Student: A lone tryptophan sits on a helix in the site this nanobody faces. The target is 50S ribosomal protein L29 from Clostridiaceae.

Target sequence: MKLTLQHIRNLNEQQWDRLKEITLLHTRLAKEHIDIFNTPGVELRKQELKRQIVALRSERDEILATAS

Starting nanobody: QVQLVESGGGLVQAGGSLRLSCAASGYTSGIRAMGWFRQAPGKEREGVAAMNAGGSATLYADSVKGRFTISRDKGKNTVYLQMDSLKPEDTATYYCAAVYLSRSGILKEQWGQGTQVTVSS

Predicted structure:
């Protein structure tokens, strides 16, 4: 998804707040994924982190698509 | 009613850093959001980074996430784009844009003149 001026024009305060929360959550999950990447025995947790990161990206893209 | 002036562009080697500035003046109280866009020759203008008026929330294009940082000063009239780990594909004219609510209640957009960034290999 490309960032456009229409996204910036049309986002309301609630959408900006949710995008901020998505960014914070994504950062926390990405940091954990890096921290445990080479740790044995945590493959289920690594899988779940990837799923959650993808879900956050998808929600961001949906918010931006609605604003376009 | 809103004037935007970009500065800080230049020539830099790959891997280097630049900091762009966008000074907003005039009717700045109506600004709802600001952002940075770029356009390379023969390509469409694309969004790079944006922030809301309060500076509490930011957005980045995937191609620059982790390398570029949008920020603002305490007075909220100048926004910055810190560009780190620059690549030749970042070469473009960089434009500042603002979305503002006019005194008559209409959302309007203002663009700056642009500042050139050239990244050599």

How are its mutants judged?

Tutor: Every structure and outcome here is computed, not measured. Each mutant is compared with the working design, the best so far. Substitutions are always in the binder, which is numbered sequentially rather than by an antibody scheme.

Student: Ser56→Val, Leu59→Asn and Leu107→Gln together would impair recognition of the target. True?

Tutor: True, predicted recognition is greatly impaired. In CDR2, Leu59 lies against target Leu3, Trp16, Leu19 and Leu64, while Leu107 in CDR3 meets target Arg9. The mutant has no reliable placement. Polar asparagine may suit that oily patch poorly, though it is one of three changes.

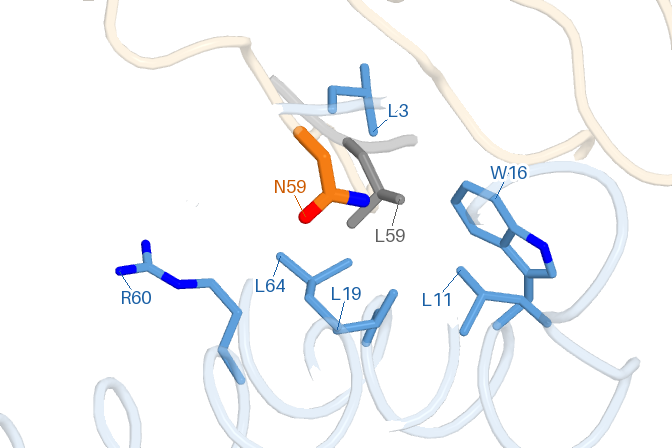
Leu59→Asn beside target Leu3, Trp16, Leu19 and Leu64, with the old side chain gray, the new one orange and target residues blue. Each close-up shows one of several predicted models, with close polar atoms joined by dashes; the description keeps to bonds found in a majority of the models.

Student: Does Ala50→Ser with Val99→Ile weaken binding?

Tutor: Yes, it is predicted to. Ala50 in CDR2 and Val99 in CDR3 both touch target Ile8, and Val99 also meets target Arg9. The new contacts are uncertain, but added polarity or bulk could disturb this packing.

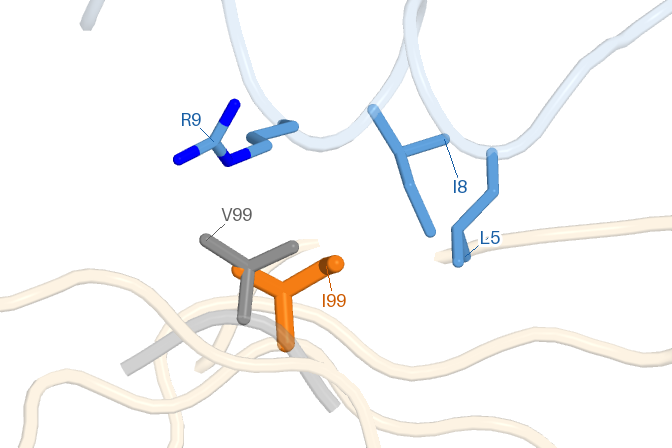
Val99→Ile with target Leu5, Ile8 and Arg9.

Student: Would you expect Ala57→Thr with Glu109→Leu to destabilise the complex?

Tutor: Yes, the modelled complex is likely destabilised. Ala57 in CDR2 rests on target Trp16 and Lys20, and Glu109 in CDR3 forms a salt bridge with target Arg9. No dependable structure emerges, but leucine cannot supply that charge pairing.

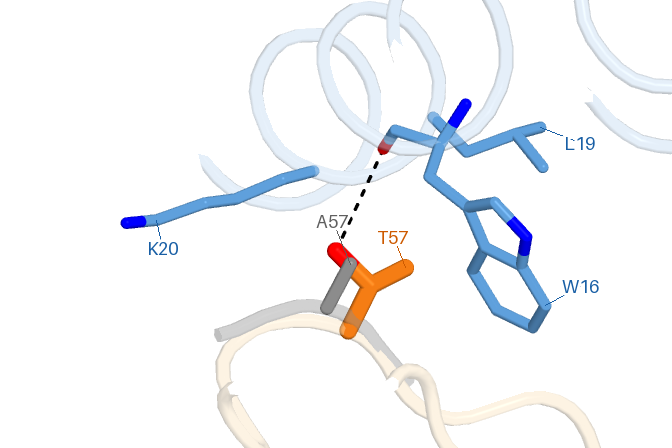
Ala57→Thr near target Trp16, Leu19 and Lys20.

Student: Say whether combining Ala33→Gly, Leu59→Phe and Val99→Ile raises binding.

Tutor: It doesn't; predicted binding falls sharply. Ala33 in CDR1 only grazes target Ile8 and Trp16. The other two substitutions enlarge side chains already packed against the target, so crowding is plausible, though the mutant's placement is unresolved.

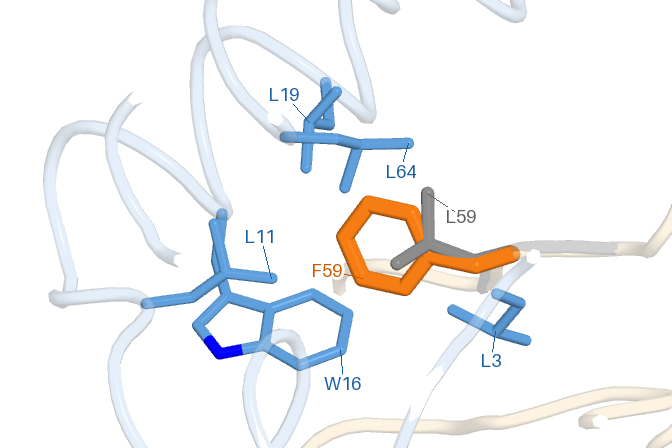
Leu59→Phe laid onto the working design's pose, with target Leu3, Trp16 and Leu19.

Student: Does the Ala50→Val, Leu59→Lys, Glu109→Asp mutant weaken or strengthen association?

Tutor: It weakens predicted association greatly, leaving no trustworthy pose. Lysine would bring charge among the target's leucines, valine could crowd target Ile8, and the shorter aspartate might miss target Arg9.

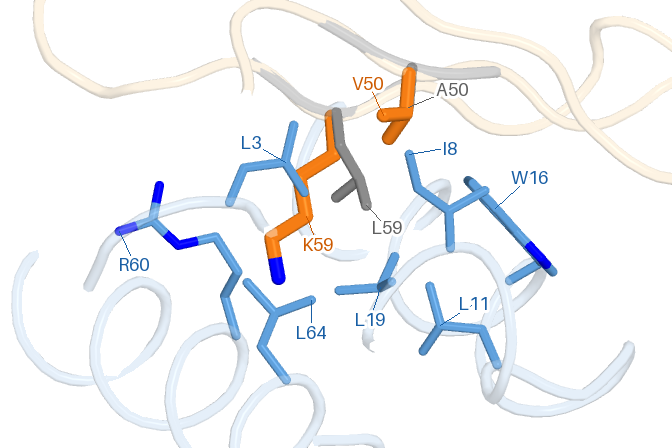
Leu59→Lys and Ala50→Val overlaid on the working design's pose, with target Leu3, Ile8, Trp16 and Leu19.

Student: Ala33→Ile, Val99→Ile and Glu109→Gln would impair recognition. True?

Tutor: True, and severely, in the prediction. The new contacts cannot be read with confidence. Neutral glutamine gives up the salt bridge to target Arg9, and two larger side chains may compete for room around target Ile8.

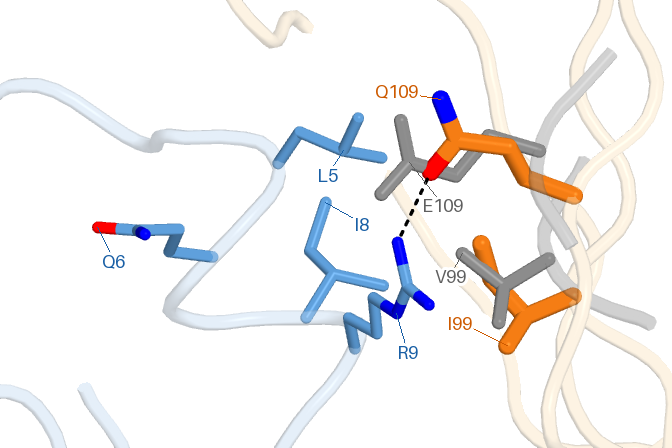
Val99→Ile and Glu109→Gln beside target Leu5, Ile8 and Arg9.

Student: Do Ser56→Gly, Ala57→Lys and Val99→Ile weaken binding?

Tutor: Yes, expected binding is far weaker, with no convincing arrangement. Ser56 in CDR2 brushes target Lys20, and Ala57 packs against it. The new lysine might repel that residue, and glycine might loosen the loop, but neither is separated from Val99→Ile.

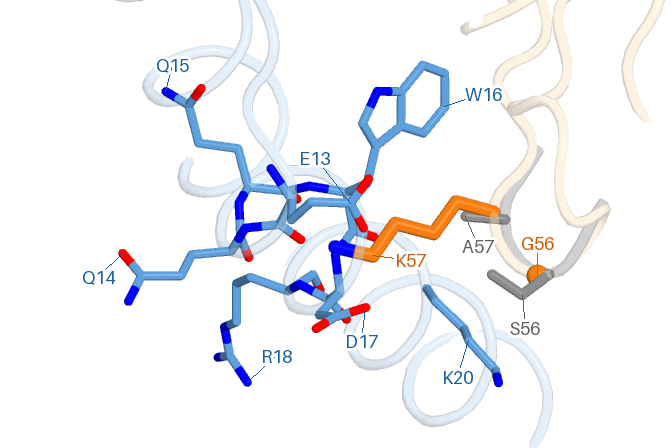
Ala57→Lys and Ser56→Gly laid onto the working design's pose, near target Trp16, Asp17 and Lys20.

Student: Would you expect Ala97→Ser with Val99→Thr to destabilise the complex?

Tutor: Yes, the computed complex is likely less stable. In CDR3, position 97 loses its faint contact with target Leu5, and Thr99 keeps target Arg9 but loses Ile8. Hydroxyl groups seem to suit this nonpolar surface poorly, despite contacts gained elsewhere.

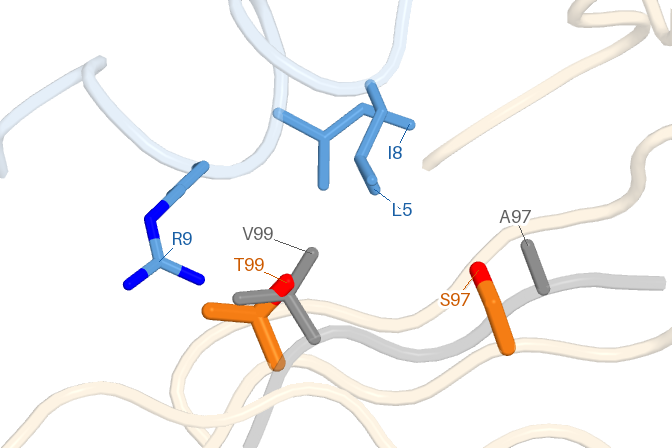
Val99→Thr and Ala97→Ser with target Leu5, Ile8 and Arg9.

Student: Say whether Gly35→Ile, Asn52→Arg and Thr58→Leu raise binding.

Tutor: They don't; predicted binding is about flat. Ile35 in CDR1 packs against target Leu5 and Ile8, where glycine hardly reaches. In CDR2, Arg52 keeps target Trp16 and adds salt bridges to Glu13 and Asp17, while Leu58 makes a backbone hydrogen bond to target Thr23. Packing lost elsewhere on target Ile8 and Trp16 may offset these gains. The starting nanobody remains the working design.

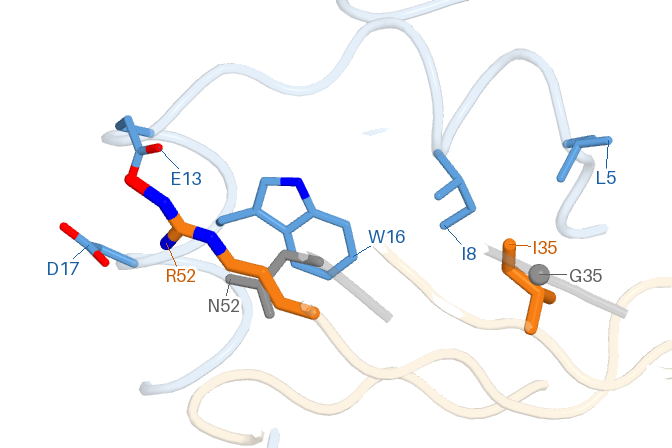
Asn52→Arg and Gly35→Ile among target Leu5, Ile8, Glu13, Trp16 and Asp17.

Student: Does the Thr58→Trp, Leu59→Val, Leu107→Val mutant weaken or strengthen association?

Tutor: It strengthens predicted association and becomes the working design. Where threonine skims target Thr23, Trp58 lies against both that residue and target Lys20. Val59 keeps target Leu3 and Leu19 but gives up Trp16 and Leu64, and Val107 preserves the packing and backbone hydrogen bond with target Arg9. Binder Asn52 and Ser56 gain hydrogen bonds to target Glu13 and Lys20, respectively. The broad ring may help, but the credit belongs to the set.

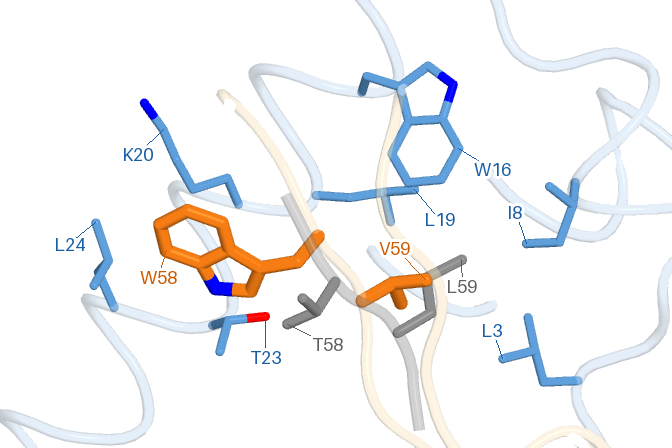
Leu59→Val and Thr58→Trp with target Leu3, Leu19, Lys20 and Thr23.

Student: Asn52→Leu with Ala57→Ser would impair recognition. True?

Tutor: Not true; recognition is predicted to improve, and both are carried forward. Leu52 stays on target Trp16 but loses the hydrogen bond to Glu13. Ser57 keeps alanine's contact with target Trp16, touches Lys20 and hydrogen-bonds to Asp17, which may outweigh that loss.

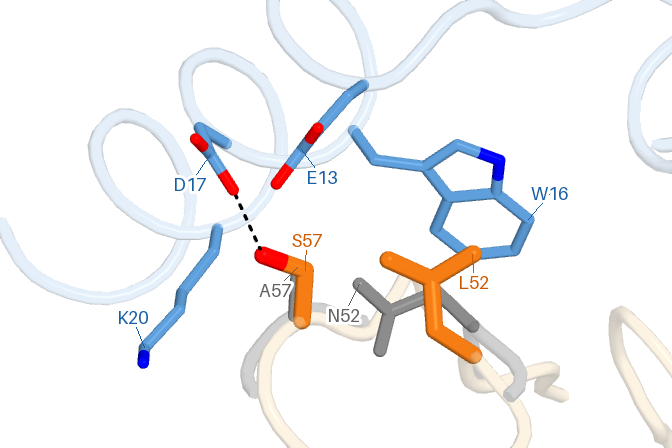
Ala57→Ser and Asn52→Leu beside target Glu13, Trp16, Asp17 and Lys20.

Student: Does Arg32→Lys with Ala33→Gly weaken binding?

Tutor: Yes, modelled binding is weaker. In CDR1, Lys32 hydrogen-bonds to the backbone of target Arg9, whereas arginine has no lasting contact. Gly33 loses a light touch on target Trp16. With packing also gained elsewhere, the contacts don't explain the decline.

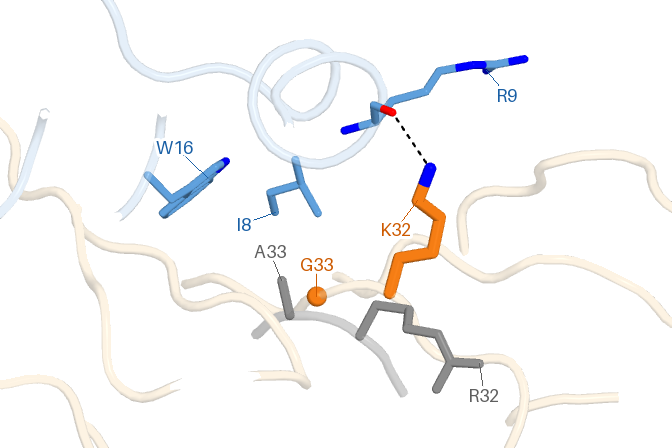
Ala33→Gly and Arg32→Lys near target Ile8, Arg9 and Trp16.

Student: Would you expect Ser57→Trp with Val99→Ile to destabilise the complex?

Tutor: Yes, strong destabilisation is predicted, and the geometry is uncertain. Tryptophan removes the hydroxyl at the contact with target Asp17 and may be too large there. Isoleucine could also upset the packing of Val99 against target Leu5 and Arg9.

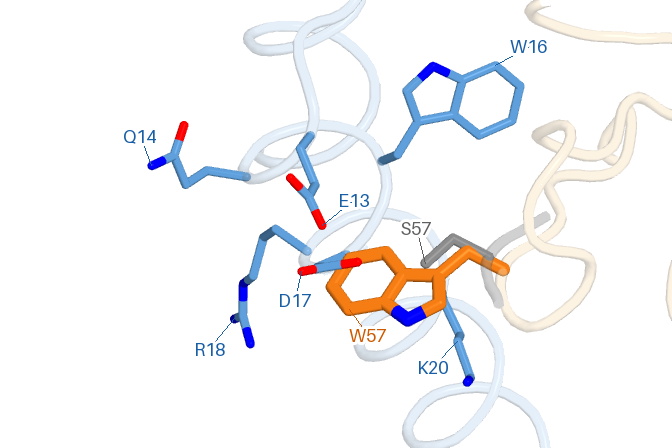
Ser57→Trp overlaid on the working design's pose, with target Trp16, Asp17 and Lys20.

Student: Say whether Arg32→Lys, Ala33→Gly and Leu52→Asn raise binding.

Tutor: They do in the prediction, and this becomes the working design. Lys32 and Gly33 merely brush target Arg9 and Ile8, respectively. Asn52 regains the hydrogen bond to target Glu13 while still touching Trp16. The same CDR1 pair does worse with Leu52, so asparagine makes the difference in this background, probably through that bond.

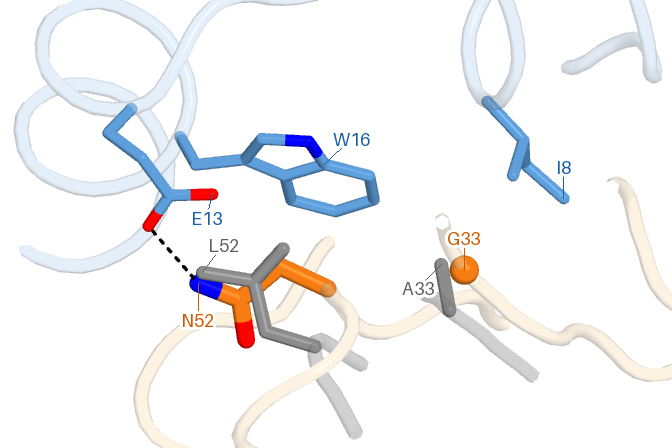
Leu52→Asn and Ala33→Gly with target Ile8, Glu13 and Trp16.

Student: Does the Ser57→Ile, Val99→Thr, Glu109→Tyr mutant weaken or strengthen association?

Tutor: It weakens computed association drastically. No credible placement emerges, but the new side chains cannot keep the hydrogen bond to target Asp17 or the salt bridge to target Arg9. Threonine would also add polarity beside target Leu5 and Ile8.

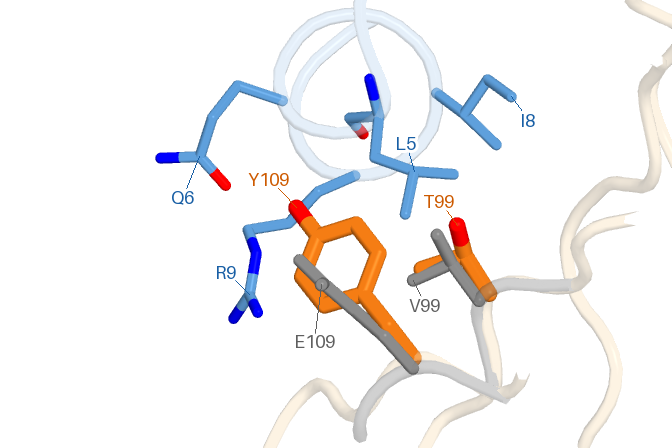
Val99→Thr and Glu109→Tyr laid onto the working design's pose, beside target Leu5, Ile8 and Arg9.

Student: Lys32→Glu with Asn52→Met would impair recognition. True?

Tutor: True, predicted recognition is far poorer. Methionine cannot replace asparagine's hydrogen bond to target Glu13, which may contribute. Lys32 scarcely meets target Arg9, and without a reliable structure the effect of reversing its charge is unclear.

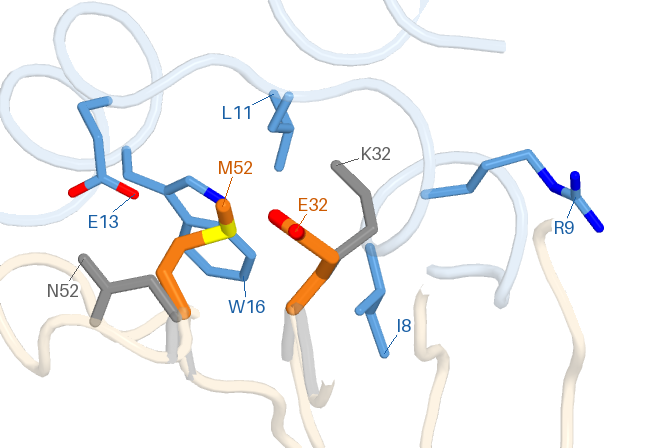
Asn52→Met and Lys32→Glu near target Arg9, Glu13 and Trp16.

Student: Which design is best overall?

Tutor: The one carrying Arg32→Lys, Ala33→Gly, Ala57→Ser, Thr58→Trp, Leu59→Val and Leu107→Val, with Asn52 restored. It is predicted to bind far better than the start, and its interface is modelled with confidence.

Its sequence: QVQLVESGGGLVQAGGSLRLSCAASGYTSGIKGMGWFRQAPGKEREGVAAMNAGGSSWVYADSVKGRFTISRDKGKNTVYLQMDSLKPEDTATYYCAAVYLSRSGIVKEQWGQGTQVTVSS

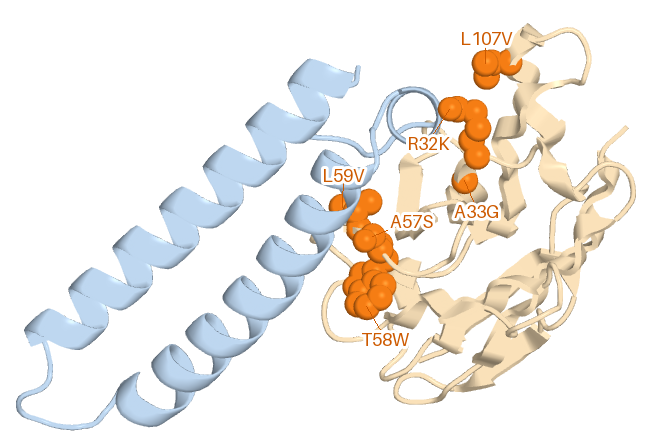
The whole final complex, with the target pale blue, the binder pale orange and side chains that differ from the start as orange spheres.

Student: So what does this target want from a binder?

Tutor: The predictions favor snug nonpolar packing bordered by specific polar partners. Binder Phe37, Ala50, Ala97, Val99 and Trp111 together cover target Leu5 and Ile8. Aliphatic Val59 meets target Leu3 and Leu19, and aromatic Trp58 lies against target Lys20. Around target Trp16, the small polar side chains of binder Asn52 and Ser57 pack on the ring while hydrogen-bonding to target Glu13 and Asp17.

The binder's acidic Glu109, Glu44 and Asp62 pair with target Arg9, Lys2 and Arg60, respectively, and binder Gly47 bonds backbone to backbone with target Leu3. The framework positions are never varied, so their value is inferred from contacts alone.

The predictions disfavor mutants with bulk at binder position 57, a polar or aromatic residue at 59, or replacements for Ala50, Val99 or Glu109. Those substitutions always arrive with others, so they are cautions rather than separate rules. Extra contacts alone don't ensure better predicted binding.